# Designing a minibinder against GrpE

How does a small helical protein hold on to a surface that mixes oil and charge? This site on GrpE from Nitrososphaerota lies mostly along helices, where leucine, isoleucine and phenylalanine sit among asparagines and acidic residues. A binder must cover nonpolar surface while accommodating polar groups that would otherwise face water.

The target sequence: MNYMSENEDPTNEENNELIDNPGKTDDQTKKLEEENSDLKDKWQRALADYQNLERRTQVEISQRVSSKTNDLLLNFINIYEDFVRAENSLSKEKIDTSGIIAVIKNMENLLAENNIKPIDAIGEIFDPQLHEAVSMVVDDTLDEGTITQEVSKGYISGKAILKPSKVIVSKK

The starting binder, 82 residues long: SLAEKLFSALSKDSPERAKEFKKRLKIFMEALPGDVREQLESPVKEFIKEGGNARELSKIILALFYAAMGDEEKARKILSSN

A model of the two together, with the target as the first chain:
């Protein structure tokens, strides 16, 4: 097979083709190989971009789900504390609270079953990862930074702090 | 009723606390998926209005918790239990 017509003669507008019998075929093969390589590069970049987008999307979804779950858990804990507060008030007035106590116990069991625990505070050394100091008291008998009073309970879910304990700490 | 005792005690502590409690229940319910939210609307509204007994309130609270944790089937089973 002779490629007399594929390569342009030298006078054609910079069409440069040489045939060494399949010379035009060699040029077309090189061109196709370059296009294939370019398409492969584009495909690999598109795949990488897709994988990066999918990874970022999954991270963002996970962050939004975790944030919403924690907000709902804090809302649940606030409701629980309102029940405890109401029970304490009614009990001081000697009003029957057996129904409220039953609800409180169910909520406490639910928190425990799901690894949501109050943060230990009184008697512990202040830890800014767990506690928020709202006041200080002078007490020469205690180590510096000893928690003397718990103003409000903090809660932890596994290793995640849902809210810190608000505490009063000692100083010398 | 149970609700009357609860709201009276919270109001005595602070007028805003009873309002905040009712608001928290509404926000909590409204944050839930539509299927479970629809099942909770009437029980929550009835509790706020009339109260109820400890068993019914416990079902509402447990269902709210499990729905918040994403376990809609368990929340639904609790609400539908006899």
């Amino acid at each position: 097979m002779n490629y007399m017509s594929e390569n342009e003669d030298p006078t054609n507008e910079e069409n440069n083709e040489l045939i060494d019998n399949p010379g035009k075929t060699d040029d077309q093969t090189k061109k196709l190989e370059e296009e294939n390589s370019d398409l492969k590069d584009k495909w690999q970049r598109a795949l990488a971009d897709y994988q990066n987008l999918e990874r970022r999307t999954q991270v963002e979804i996970s962050q939004r789900v975790s944030s919403k779950t924690n907000d709902l858990l804090l809302n649940f804990i606030n409701i629980y504390e309102d029940f405890v507060r109401a029970e304490n008030s009614l009990s001081k007035e000697k009003i029957d609270t057996s129904g409220i106590i039953a609800v409180i116990k169910n909520m406490e069991n639910l928190l425990a079953e799901n690894n949501i625990k109050p943060i230990d505070a009184i008697g512990e050394i202040f830890d800014p990862q767990l506690h928020e100091a709202v006041s200080m008291v002078v007490d020469d008998t205690l180590d510096e930074g000893t928690i003397t009073q718990e103003v409000s309970k903090g809660y932890i879910s596994g290793k995640a702090i849902l809210k810190p304990s608000k505490v009063i700490v000692s100083k010398k | 009723s149970l609700a009357e005792k609860l709201f009276s005690a919270l109001s005595k502590d602070s007028p805003e606390r009873a309002k905040e409690f009712k608001k928290r229940l509404k926000i909590f319910m409204e944050a839930l998926p539509g299927d479970v939210r629809e099942q909770l609307e009437s029980p929550v509204k009835e509790f706020i209005k009339e109260g109820g007994n400890a068993r019914e309130l416990s079902k509402i609270i447990l269902a709210l918790f499990y729905a918040a944790m994403g376990d809609e089937e368990k929340a639904r089973k609790i609400l539908s239990s006899n």

All structures and binding outcomes here are computational estimates, and none has been measured. Each mutant is built from, and compared with, the best design so far, called the incumbent.

## Arginine in place of Leu6, leucine in place of Phe65

True or false: these substitutions change binding very little.

Result: False; predicted binding deteriorates sharply.

In the incumbent, binder Leu6 rests against target Phe83, while Phe65 reaches target Leu73, Phe76, Leu110, Asn114 and Ile116. The mutant cannot be placed reliably, so its contacts are unknown. Charge beside an aromatic ring and a smaller side chain in a broad nonpolar patch could each be costly.

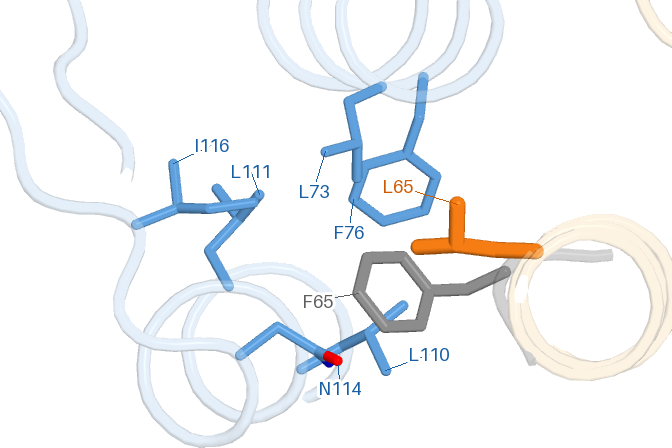
Leucine in place of Phe65 near target Phe76, Leu110 and Ile116, with the old side chain gray, the new one orange and target residues blue. Throughout, dashed lines are the polar contacts of just the one model drawn; the text counts only contacts that most of the models share.

## Alanine in place of Lys5, asparagine in place of Phe65

Is the binder improved by this pair?

Result: It appears not; predicted binding is far worse.

Again, no trustworthy arrangement emerges. Alanine cannot reproduce binder Lys5's salt bridge and backbone hydrogen bond with target Asp96, and asparagine is a small, polar substitute for Phe65. Both mutants so far replace that ring, which casts suspicion on its loss without proving the case.

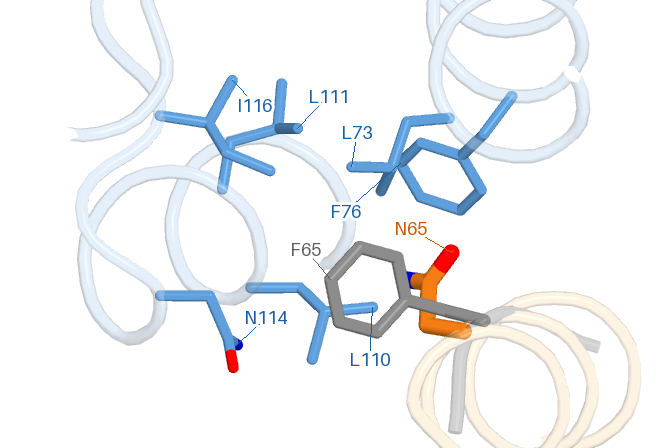
Asparagine in place of Phe65, overlaid on the incumbent's pose near target Phe76, Leu110 and Ile116.

## Methionine in place of Phe28

In the model, does this substitution tighten or loosen the complex?

Result: It tightens the modelled complex, and this mutant becomes the incumbent.

On the binder's second helix, methionine keeps the ring's contacts with target Leu72, Asn75 and Phe76. It gives up Ile79, which binder Leu25 now reaches, and binder Asp13 leaves target Arg85. A flexible nonpolar chain may let the helix settle more comfortably.

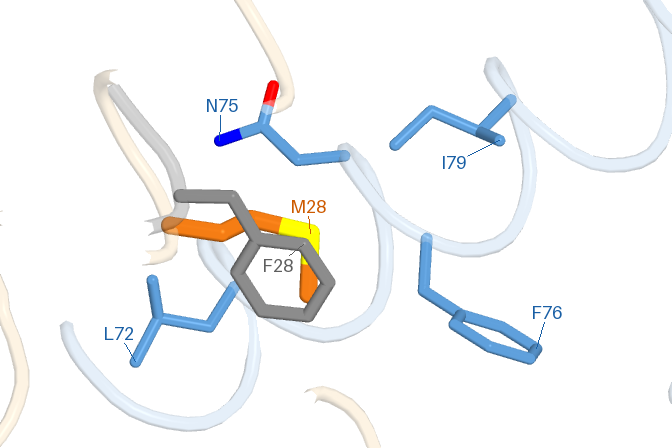
Methionine in place of Phe28, beside target Leu72, Asn75, Phe76 and Ile79.

## Tyrosine in place of Phe21

What would you expect this substitution to do to binding, if anything?

Result: Probably weaken it greatly, according to the prediction.

Binder Phe21 lies against target Ile79, Asp82 and Phe83; tyrosine loses Ile79. The first helix also changes partners: Leu6 gains target Ile100, but Leu2 loses Gly99 and Lys5 loses its bonds to Asp96. The added hydroxyl plausibly fits poorly in these largely nonpolar surroundings.

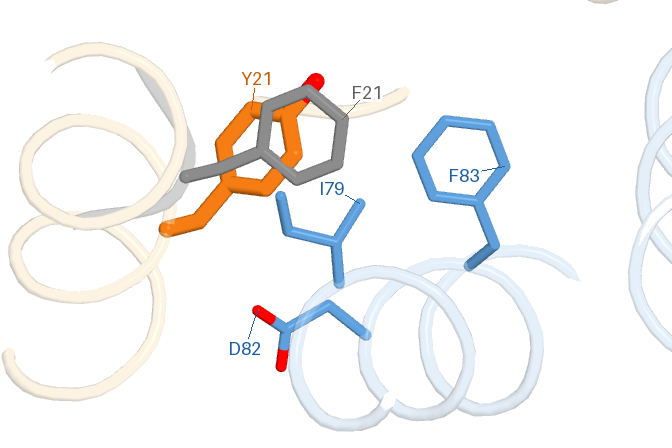
Tyrosine in place of Phe21, beside target Ile79, Asp82 and Phe83.

## Histidine in place of Leu6, arginine in place of Ile61

Is binding preserved, improved or reduced following these substitutions?

Result: Greatly reduced, in the prediction.

The model finds no dependable way to dock this mutant. The incumbent's Leu6 meets target Phe83, and its Ile61 meets Phe76 and Met107. Burying polar or charged groups there would likely cost hydration with little return, though the blame cannot be divided.

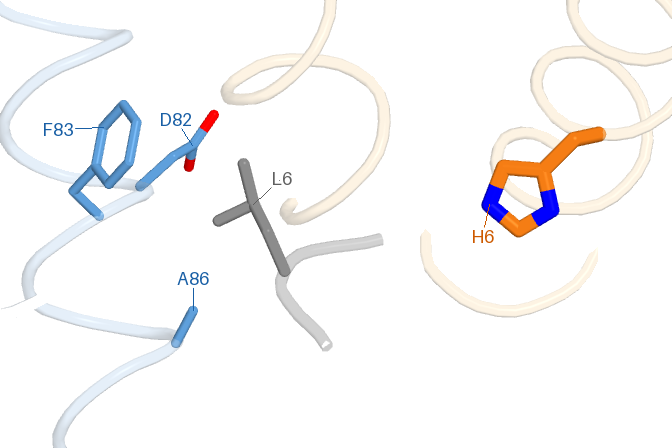
Histidine in place of Leu6, overlaid on the incumbent's pose near target Asp82, Phe83 and Ala86.

## Aspartate in place of Met28, tryptophan in place of Leu57

True or false: this pair makes little difference to binding.

Result: False; computed binding deteriorates.

Aspartate forms a hydrogen bond with target Asn75 but abandons Leu72 and Phe76. Binder Leu57 contacts target Phe83 and Val103, whereas tryptophan only grazes Val103. A bigger side chain need not cover more surface, and either substitution could explain the decline.

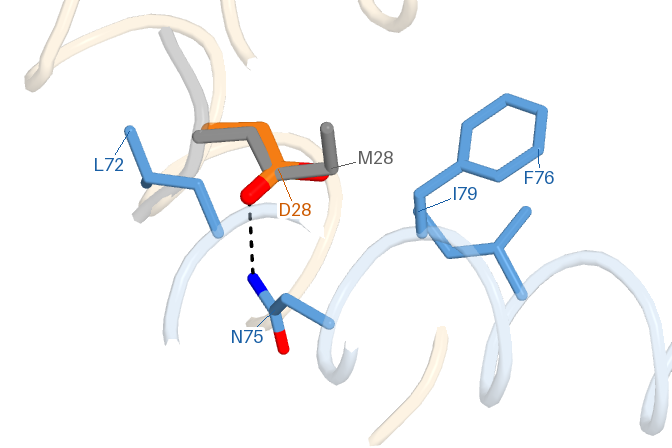
Aspartate in place of Met28, near target Leu72, Asn75 and Phe76.

## Leucine in place of Arg24

Does this substitution make a better binder?

Result: It appears not; predicted binding worsens.

Leucine lies against target Asn75, Asn78 and Ile79, the same neighbours as arginine, but cannot form arginine's hydrogen bond to Asn75. This amide-rich spot seems to prefer a polar tip.

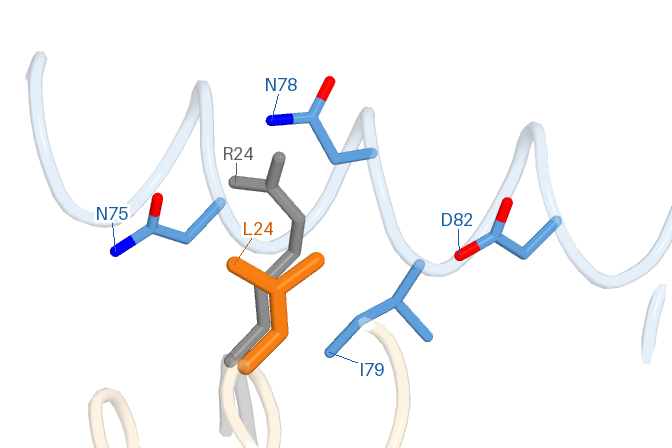
Leucine in place of Arg24, beside target Asn75, Asn78 and Ile79.

## Glutamate in place of Ile27

Does the modelled complex tighten or loosen with this substitution?

Result: Neither; it is essentially unchanged, and the incumbent stays.

Both side chains merely brush target Asn75. At the rim of the interface, the new charge can presumably remain in water.

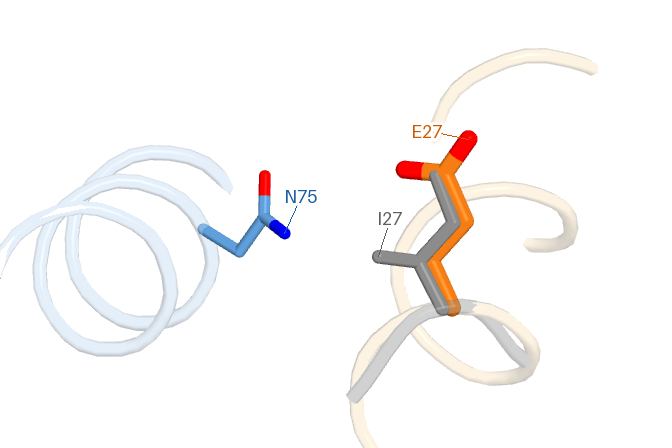
Glutamate in place of Ile27, near target Asn75.

## Methionine in place of Lys5

What effect on binding would you expect here?

Result: Probably none; predicted binding is about the same, so lysine stays.

Binder Lys5 touches target Ile95 and bonds to Asp96. Methionine trades all this for contact with Leu90. Either the new contact compensates, or the salt bridge contributes little.

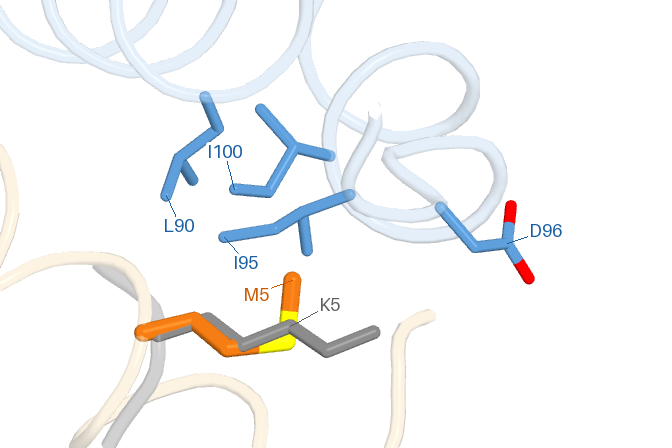
Methionine in place of Lys5, near target Leu90, Ile95 and Asp96.

## Serine in place of Met28

Does this substitution preserve, improve or reduce binding?

Result: Predicted binding is roughly preserved, and methionine stays.

Serine loses target Phe76 and only skims Leu72 and Asn75, while binder Lys5 loses its salt bridge. Extensive contact at position 28 therefore seems optional. Methionine's earlier gain may owe more to removing the ring, and the aspartate mutant's decline may reflect its charge or the accompanying tryptophan.

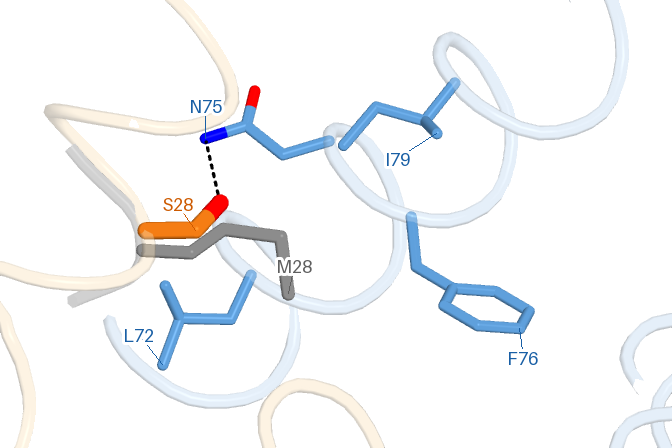
Serine in place of Met28, near target Leu72, Asn75 and Phe76.

## Tyrosine in place of Lys12

True or false: binding is scarcely affected by this substitution.

Result: False; predicted binding weakens.

Binder Lys12 forms a salt bridge with target Glu93, which uncharged tyrosine hardly reaches. The bridge from Lys5 to target Asp96 also disappears, but other mutants tolerate that loss, making the Glu93 pairing the likelier cause.

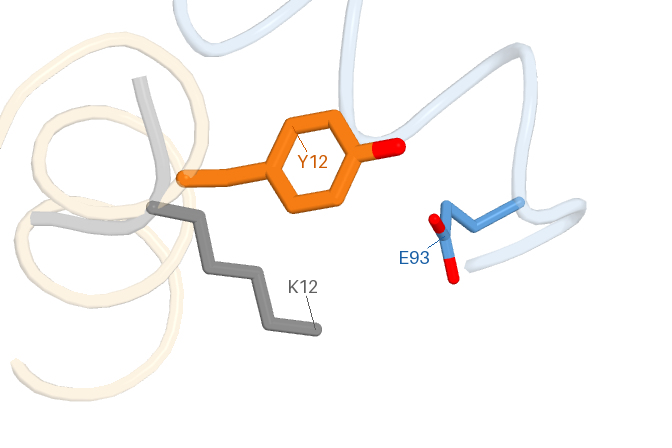
Tyrosine in place of Lys12, near target Glu93.

## Glutamine in place of Phe21

Is this substitution an improvement?

Result: It appears not; computed binding worsens.

Glutamine keeps target Ile79 and Asp82, even hydrogen bonding to the latter, but loses Phe83. Binder Leu2 again leaves target Gly99, and Lys5 loses its salt bridge. Together with tyrosine, this suggests that the position needs a nonpolar ring spanning both Ile79 and Phe83.

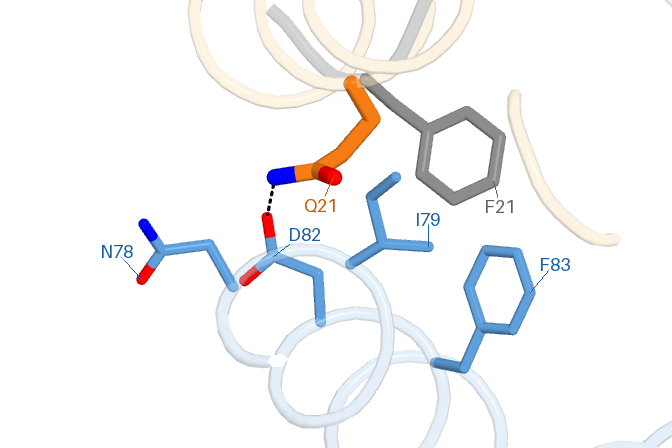
Glutamine in place of Phe21, near target Ile79, Asp82 and Phe83.

## Arginine in place of Lys23, asparagine in place of Ser58

In the model, does this pair tighten or loosen the complex?

Result: It tightens the modelled complex, giving a new incumbent that also retains Met28.

Neither residue at binder position 23 engages the target consistently. Ser58 hydrogen bonds to target Asn106, whereas asparagine sits only lightly against Val103 and Asn106. Binder Leu25, Ala54 and Phe65 lose target Ile79, Gly99 and Leu73, respectively. These contacts do not explain the gain, and neither substitution can claim it alone.

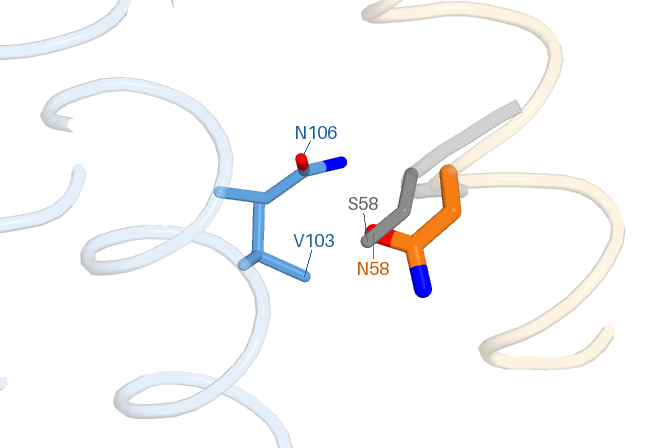
Asparagine in place of Ser58, near target Val103 and Asn106.

## Valine in place of Ile78

What, if anything, should this substitution do to binding?

Result: Probably nothing; the prediction hardly moves, so isoleucine stays.

This position on the binder's fifth helix lies outside the interface with either side chain. Elsewhere, binder Leu25 regains target Ile79 and Tyr66 loses Leu110, with no evident net effect.

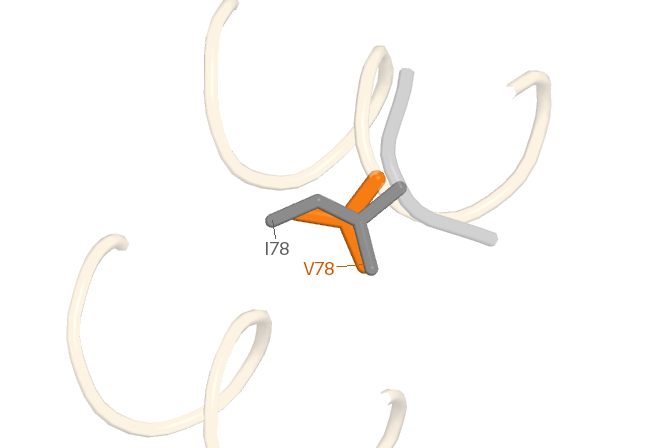
Valine in place of Ile78, with no target residue near enough to draw.

## Leucines in place of Phe47 and Ile48

Is binding preserved, improved or reduced by these substitutions?

Result: Preserved in the prediction, and the incumbent stands.

Both positions, on the binder's third helix, stay nonpolar and have no lasting target partner. Binder Asn58 gains a hydrogen bond to target Asn106 without apparent benefit.

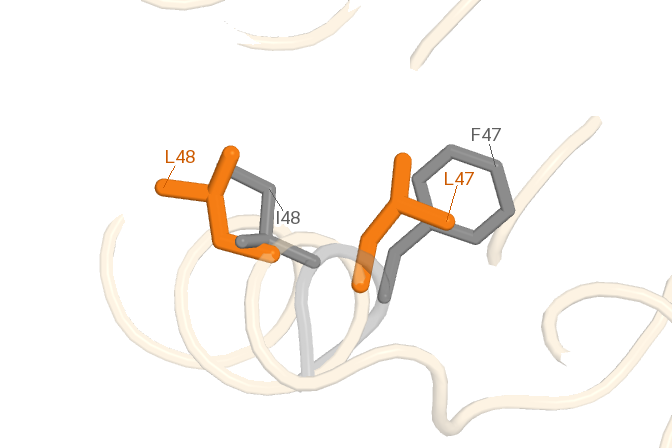
Leucines in place of Phe47 and Ile48, with no target residue near enough to draw.

## What this target wants

The best design carries arginine in place of Lys23, methionine in place of Phe28 and asparagine in place of Ser58. It has a confidently modelled interface and is predicted to bind far better than the starting binder.

The final sequence: SLAEKLFSALSKDSPERAKEFKRRLKIMMEALPGDVREQLESPVKEFIKEGGNARELNKIILALFYAAMGDEEKARKILSSN

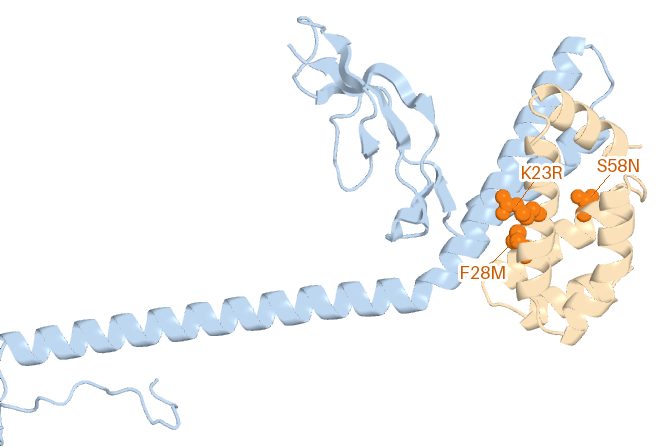
The final complex, with the target pale blue, the binder pale orange and the substituted side chains as orange spheres.

The predictions favor a nonpolar centre, with binder Phe21 against target Ile79 and Phe83. They also favor keeping binder Leu6 and Leu57 against Phe83, and Ile61 and Phe65 against the patch around Phe76, although these positions are tested only in paired substitutions. At binder position 28, methionine is preferred to phenylalanine, and serine does about as well.

Around that centre, the predictions favor a hydrogen bond donor at binder position 24 for target Asn75 and a positive charge at position 12 for Glu93. Binder positions 5 and 27 seem more permissive. The changes to avoid are polar or charged groups in the centre, even a single hydroxyl on Phe21, and nonpolar or aromatic replacements for Arg24 and Lys12.